User: The target is vertebrate Protein C10.

Target sequence: MASAPAQQPTLTVEQARVVLSEVIQAFSVPENAARMEEARESACNDMGKMLQLVLPVATQIQQEVIKAYGFNNEGEGVLKFARLVKMYETQDPEIAAMSVKLKSLLLPPLSTPPIGSGIPTS

Starting binder: MSEKEIIKIIFKEIYELAEEVDDEEIIMIFRYFIYVIAESPEEAEYYVDELERIVERLRRERRNNN

The two are predicted to dock like this:
């Protein structure tokens, strides 16, 4: 049998879709949603504190999901999974849509409101 | 807020957290966020490399100040 590659798993795009879907669902679990809201409240709409207080909660939630799929739970697993997702989102529109949702869960509300002139330039 | 503006905030925060650059968990969390917000894998890797260079410079400066 060929020896296993590096300690980090390699997922097909189909497997990555399943895992990413489970990650997104985990943010909807009431306990996890409450943890995220408490962190956002502690950040007091400060972007720097948001990065320090909200992101650790988000990575912990994600780590708990992906470790079932062979990713380690010391942070390198979360990074490896995020790298796989970023790669696959360029070729899979469903992964791209889920990545947008994950990004929206982590970002504070954008402070650039669109002007209601009727013709927004993006 | 644009991707570039978010990246600048991340870099500003790591500079302001200079005493925390020995905390691998915080550095991992910022690297993770870069992968989430970057528009492409190439941009993500570029920004992660920049973050790593900043962290190494801050660690070297801390050693030199002792």
């Amino acid at each position: 049998m060929a020896s296993a590659p590096a300690q980090q798993p390699t997922l097909t795009v189909e497997q990555a879709r399943v895992v990413l879907s489970e990650v997104i669902q985990a943010f909807s679990v009431p306990e996890n949603a409450a943890r995220m809201e408490e962190a956002r409240e502690s950040a007091c709409n400060d972007m720097g504190k948001m990065l320090q207080l909200v992101l650790p909660v988000a990575t912990q939630i994600q780590q708990e999901v992906i470790k079932a799929y062979g990713f380690n739970n010391e942070g390198e697993g979360v990074l490896k999974f995020a790298r796989l997702v970023k790669m696959y989102e360029t070729q899979d529109p469903e992964i791209a849509a889920m990545s947008v949702k994950l990004k929206s869960l982590l970002l504070p509300p954008l402070s650039t409101p669109p002007i209601g002139s009727g013709i927004p330039t993006s | 807020m644009s991707e570039k503006e978010i990246i600048k905030i991340i870099f500003k925060e790591i500079y302001e957290l200079a005493e925390e650059v020995d905390d691998e968990e915080i550095i991992m969390i910022f690297r993770y966020f870069i992968y989430v917000i970057a528009e492409s894998p190439e941009e993500a890797e570029y920004y992660v490399d920049e973050l790593e260079r900043i962290v190494e410079r801050l660690r070297r400066e801390r050693r030199n100040n002792n």

Model: All structures and binding outcomes here are computed, not measured.

User: Binder Glu16, in helix 1, has no steady target contact. Does Glu16Arg lose affinity?

Model: No, predicted affinity is preserved. Arg16 only grazes target Gln52, probably too little to matter. The starting binder remains the template, the best design so far.

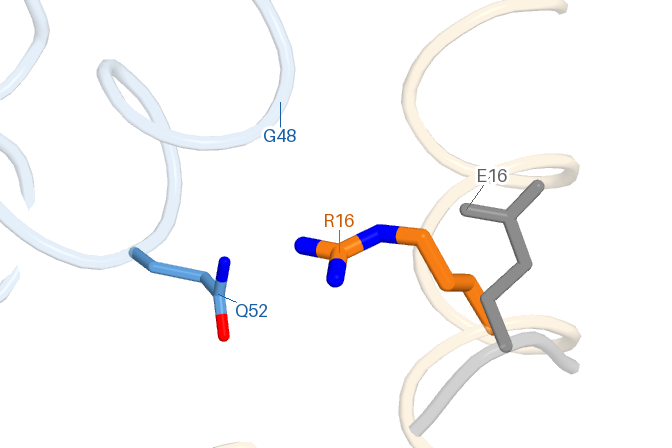
Glu16Arg near target Gly48 and Gln52, with the old side chain gray, the new one orange and target residues blue. The close-ups each come from a single predicted structure, whose polar contacts are dashed; the description keeps to bonds found in a majority of the models.

User: Binder Ile37 rests on target Lys103, Glu25 and Ser40 graze target Gln60 and Lys86 respectively, and Glu39 has no steady partner. Would Glu25Arg, Ile37Met, Glu39Ile and Ser40Val give me a better binder?

Model: No, a far worse one is predicted. This candidate, edited in helix 2 and the following loop, cannot be placed reliably on the target, so contacts cannot explain the loss.

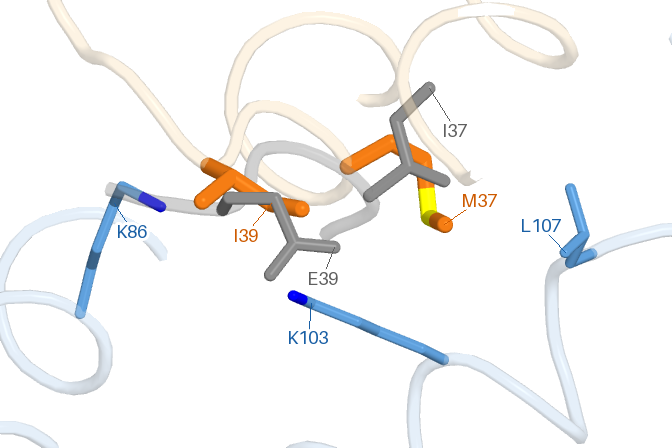
Ile37Met and Glu39Ile near target Lys86, Lys103 and Leu107.

User: Binder Glu13 touches target Gly48 and Leu51 and hydrogen-bonds to Gln52. Binder Leu17 meets target Gln52, Phe30 meets Leu51, and Pro41 meets Lys86 and Thr90. Before I order Glu13His, Leu17His, Phe30Thr and Pro41Gln, do they hurt binding?

Model: No, the set is predicted to be essentially neutral. Contacts thin at the other three positions, but His13 hydrogen-bonds to target Gln52 and the Gly48 backbone, which may compensate. The template stays.

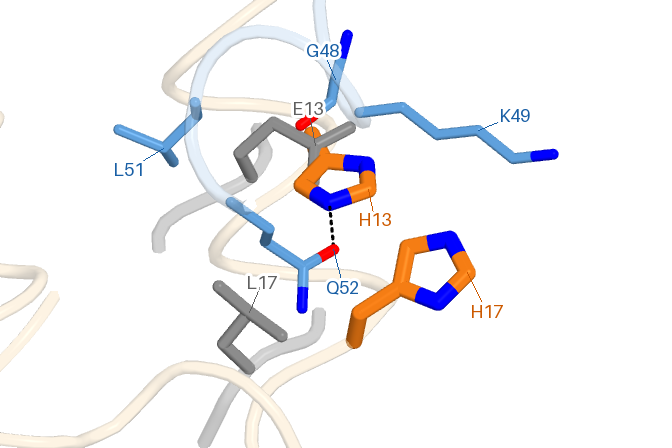
Glu13His and Leu17His near target Gly48, Lys49, Leu51 and Gln52.

User: What consequence does Leu17Ala have, given that this helix 1 leucine lies against target Gln52?

Model: Essentially none for predicted binding. Ala17 loses the contact, while binder Glu20 gains a hydrogen bond to that glutamine, possibly offsetting it.

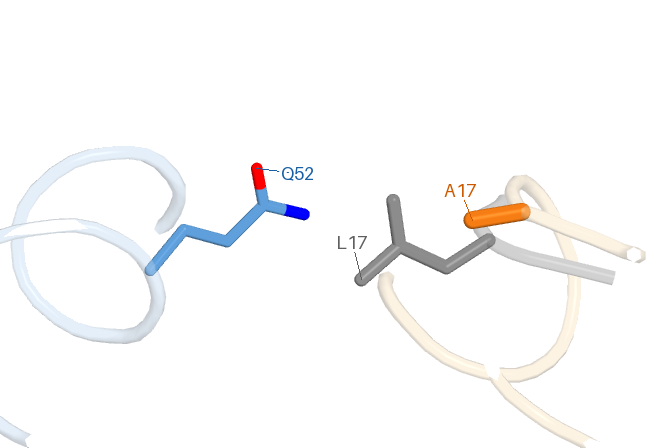
Leu17Ala near target Gln52.

User: Binder Tyr35, in helix 2, touches target Leu79, Ala82 and Arg83, and its backbone hydrogen-bonds to Lys86. Does Tyr35Trp lose affinity?

Model: No, modelled affinity holds. Trp35 lies against target Arg83 and Lys86 and keeps the backbone bond, so the larger ring seems merely to trade contacts.

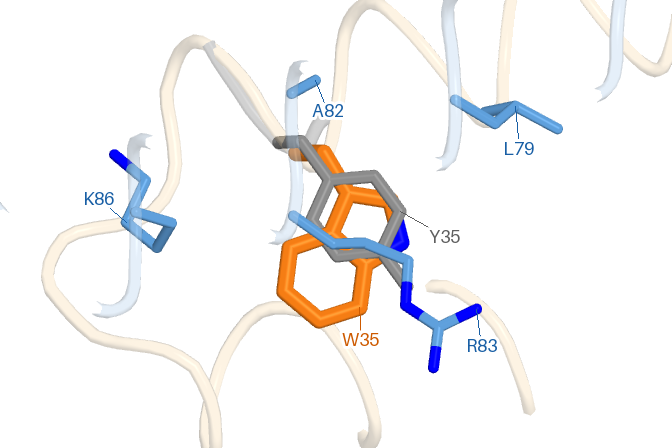
Tyr35Trp near target Leu79, Ala82, Arg83 and Lys86.

User: Binder loop residue Ser40 only brushes target Lys86. Would ordering Ser40Lys give me a better binder?

Model: No, an equivalent one is expected. Lys40 likewise only brushes that lysine, probably too loosely for the like charges to matter.

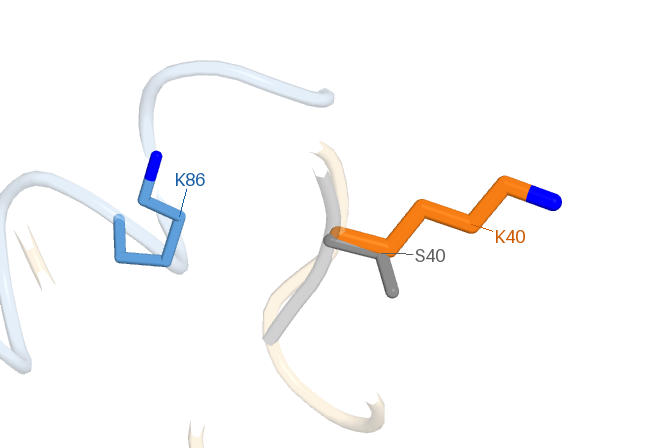
Ser40Lys near target Lys86.

User: Back at binder Tyr35, beside target Leu79, Ala82, Arg83 and Lys86, does Tyr35Thr hurt binding?

Model: No, it is computed to be about neutral. Thr35 still touches target Ala82 and Arg83. Tyrosine, tryptophan and threonine all keep the backbone bond to Lys86, which may explain the tolerance.

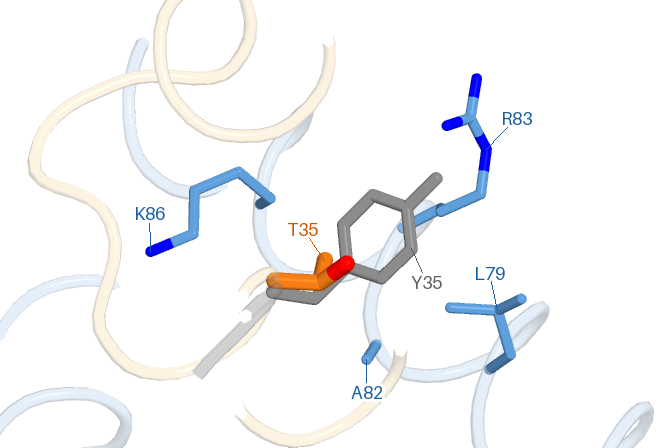
Tyr35Thr near target Leu79, Ala82, Arg83 and Lys86.

User: Binder Ile29, in helix 2, sits on target Leu55 and Pro56. What does Ile29Val do to binding?

Model: Predicted binding is about unchanged. Val29 keeps both contacts and adds target Thr59, suggesting that either branched hydrophobic residue suits this patch. The template is still the starting binder.

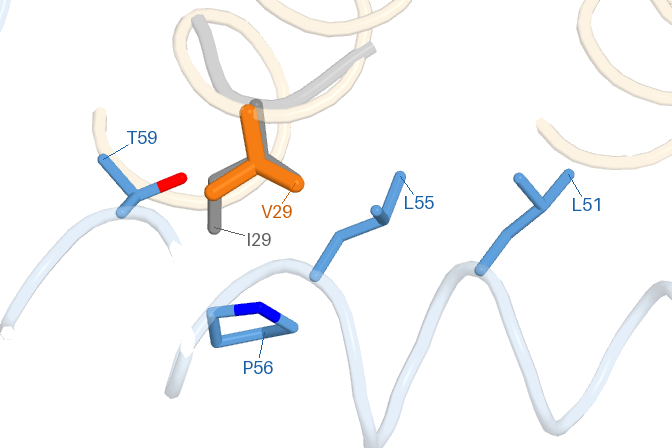
Ile29Val near target Leu51, Leu55, Pro56 and Thr59.

User: Binder Pro41, in helix 3, touches target Lys86 and Thr90. Does Pro41Phe lose affinity?

Model: No, it gains predicted affinity and becomes the template. Phe41 lies against target Arg83, Lys86 and Met87, where its ring plausibly covers the methionine and the nonpolar stems of the charged residues. Elsewhere, contacts shift, and binder Glu3 gains a salt bridge to target Lys103.

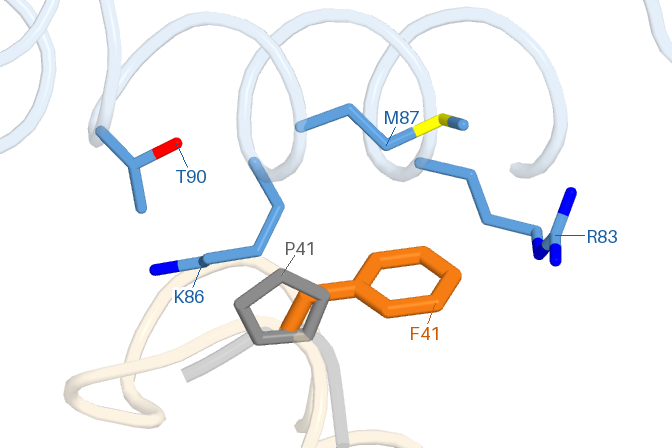
Pro41Phe near target Arg83, Lys86, Met87 and Thr90.

User: Binder Ile14 and Phe30 touch target Leu51, Phe41 covers its new patch, and Glu45 pairs with target Arg83. Would Ile14Pro, Phe30Tyr, Phe41Asn and Glu45Ala give me a better binder?

Model: No, predicted binding is far worse, with no reliable placement on the target. Proline may disrupt helix 1 while the Phe41 ring and Glu45 charge disappear, but the effects cannot be separated.

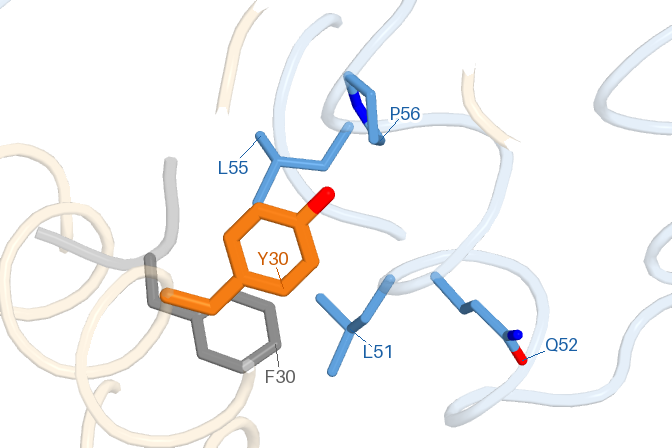
Phe30Tyr near target Leu51, Gln52, Leu55 and Pro56.

User: Binder Met1 has no steady partner, Glu3 meets target Lys103 and Leu107, Arg31 meets target Leu79, and Val36 meets target Leu102 and Lys103. Before I order Met1Pro, Glu3Ala, Arg31Lys and Val36Tyr, do they hurt?

Model: Yes, modelled binding suffers. Pro1 grazes target Met47 and Lys31 keeps its contact, while Tyr36 touches target Ala82 and Leu102 and hydrogen-bonds to Gln62. The lost Glu3 salt bridge or the added bulk at 36 could be responsible.

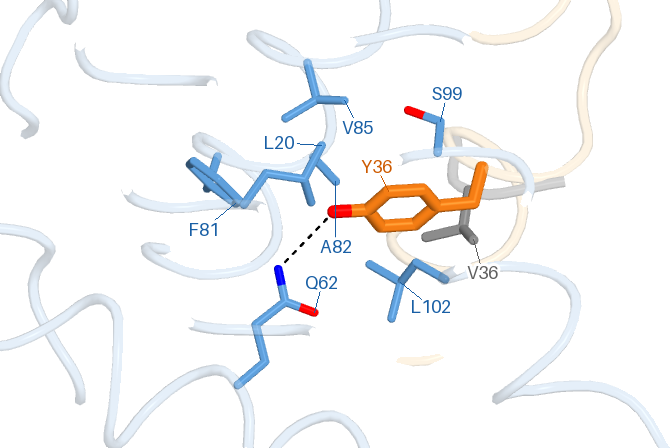
Val36Tyr near target Leu20, Gln62, Phe81, Ala82, Val85, Ser99 and Leu102.

User: What consequence does Val36Tyr have alone, replacing the helix 2 valine against target Leu102 and Lys103?

Model: Predicted binding becomes weaker. Tyr36 hydrogen-bonds to target Gln62 and touches Ala82, Leu102 and Leu106. Binder Tyr32 already uses much of that site, so the rings may crowd each other.

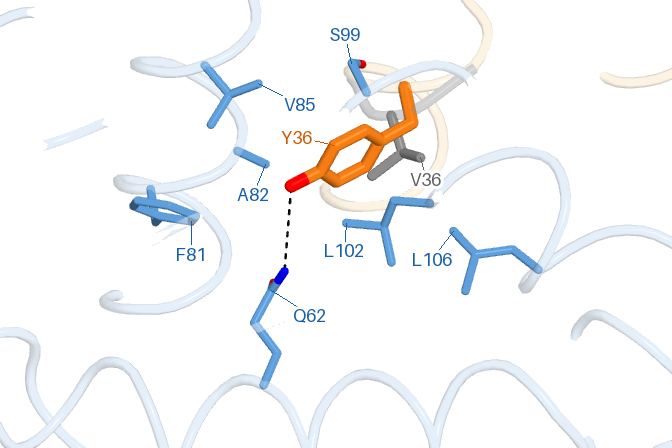
Val36Tyr near target Gln62, Phe81, Ala82, Val85, Ser99, Leu102 and Leu106.

User: Binder Phe33 touches target Leu51, Leu55 and Leu106, Phe30 shares Leu51, Glu45 pairs with target Arg83, and Met1 is free. Does a candidate with Met1Val, Phe30Tyr, Phe33Leu and Glu45Ala lose affinity?

Model: Yes, predicted affinity drops. Val1 reaches target Leu110 and Tyr30 keeps Leu51, but Leu33 retains only Leu55, and Ala45 cannot form the salt bridge. Either loss may contribute.

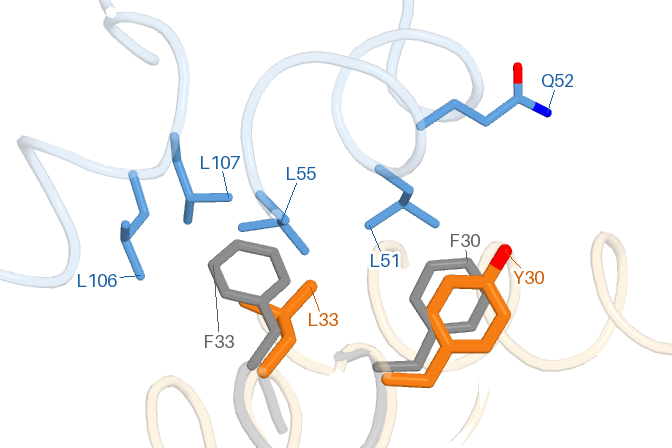
Phe33Leu and Phe30Tyr near target Leu51, Gln52, Leu55, Leu106 and Leu107.

User: Binder Ile6 rests on target Pro108 and Leu110, and Phe33 on its leucine cluster. Binder Ile7 grazes target Lys103 and Leu107, and Ile26 grazes target Gln52 and Pro56. Would Ile6Trp, Ile7His, Ile26Tyr and Phe33Val improve my binder?

Model: No, a worse binder is expected. Trp6, His7 and Tyr26 gain hydrogen bonds to the target's Pro108 backbone, Lys103 and Gln52 backbone respectively, but Val33 reaches only target Leu55. The new polar contacts may not repay the lost hydrophobic cover.

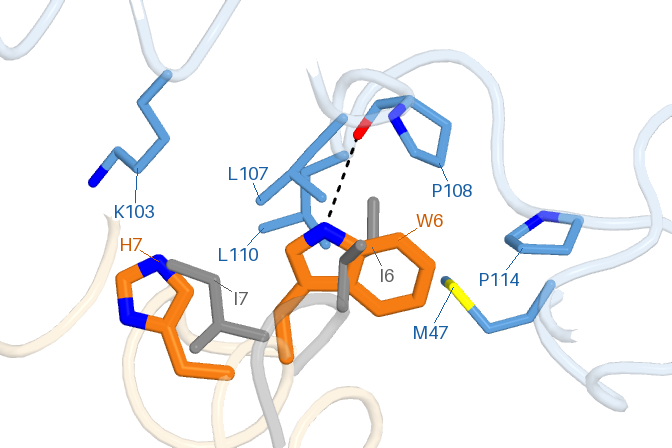
Ile6Trp and Ile7His near target Met47, Lys103, Leu107, Pro108, Leu110 and Pro114.

User: Binder Phe41 covers target Arg83, Lys86 and Met87. Before I put Phe41Tyr on the order sheet, does it hurt binding?

Model: Yes, computed binding suffers. Tyr41 keeps those contacts and hydrogen-bonds to target Arg83, while binder Glu3 loses its salt bridge. The local contacts do not explain the drop, though partly burying a hydroxyl may be costly.

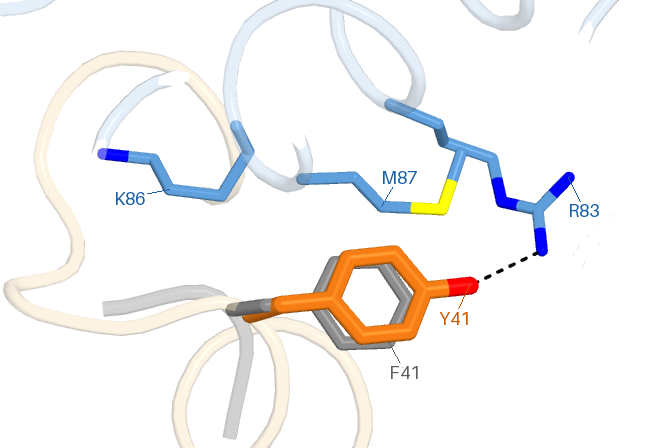
Phe41Tyr near target Arg83, Lys86 and Met87.

User: Binder Tyr32 hydrogen-bonds to target Gln62 and touches Thr59, Val78, Ala82 and Leu106. Binder Glu3 meets target Lys103 and Leu107, Ile9 meets target Met47, and Glu39 is free. What follows from Glu3Asp, Ile9Met, Tyr32Pro and Glu39Phe?

Model: Predicted binding weakens, so Pro41Phe remains the template. Asp3 keeps the salt bridge, Met9 keeps its contact and Phe39 brushes target Lys86. Pro32 touches only target Val78 and Leu79, probably leaving the tyrosine's site empty and straining helix 2.

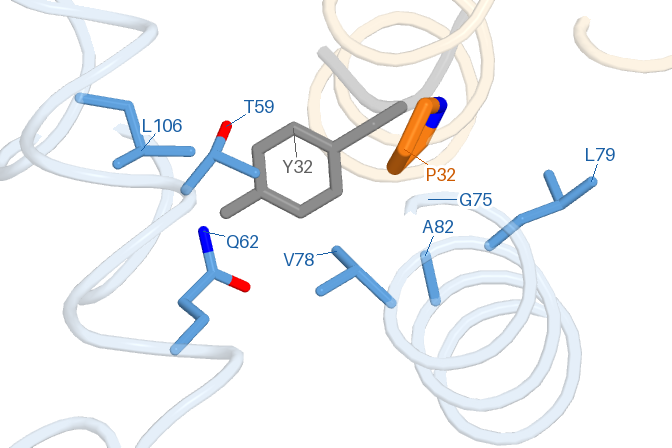
Tyr32Pro near target Thr59, Gln62, Gly75, Val78, Leu79, Ala82 and Leu106.

User: Binder Glu20 and Glu25 lack steady contacts, Tyr32 fills the site at target Gln62, and Val36 touches target Leu102 and Lys103. Does combining Glu20Arg, Glu25Arg, Tyr32Ala and Val36Tyr lose affinity?

Model: No, this candidate gains predicted affinity and becomes the template. Ala32 sits on target Val78 and Leu79, while Tyr36 takes over the hydrogen bond to target Gln62 and touches Ala82, Leu102 and Leu106. Since Val36Tyr alone is unfavorable, the alanine probably makes room for it. Arg20 has no steady contact and Arg25 grazes target Pro56, though their charges could contribute.

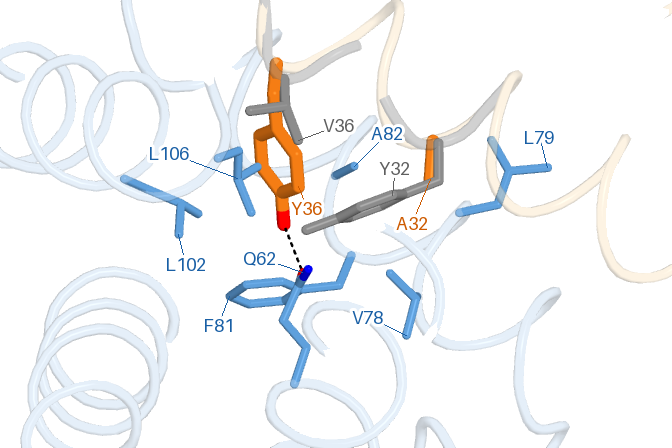
Val36Tyr and Tyr32Ala near target Gln62, Val78, Leu79, Phe81, Ala82, Leu102 and Leu106.

User: Which design is best overall?

Model: The current template, carrying Glu20Arg, Glu25Arg, Tyr32Ala, Val36Tyr and Pro41Phe, is predicted to bind far better than the start.

Its sequence: MSEKEIIKIIFKEIYELAERVDDERIIMIFRAFIYYIAESFEEAEYYVDELERIVERLRRERRNNN

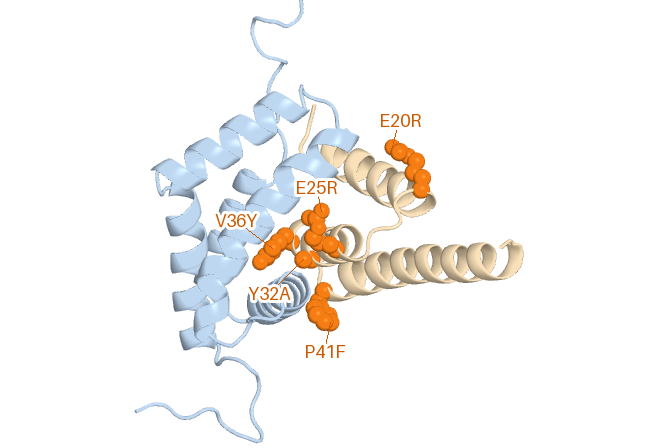
The final complex, with the target pale blue, the binder pale orange and side chains differing from the start as orange spheres.

User: What does this target want from a binder?

Model: The predictions favor hydrophobic cover of target Met47, Leu51, Leu55 and Leu106, supplied by helix 1 and binder positions 29, 30 and 33. Isoleucine or valine serves at 29, while phenylalanine appears preferable at 33, although smaller residues there appear only alongside other edits.

They also favor a single tyrosine reaching target Gln62, with Tyr36 beside a small Ala32 in the best design, and phenylalanine at 41 against target Arg83, Lys86 and Met87. Acidic binder residues at 3 and 45 pair with target Lys103 and Arg83. Binder positions 16, 17, 35 and 40 tolerate change.

The predictions argue against tyrosines at both 32 and 36, a hydroxyl on the ring at 41 and, less certainly, prolines within helices 1 and 2. Extra hydrogen bonds alone do not guarantee stronger predicted binding.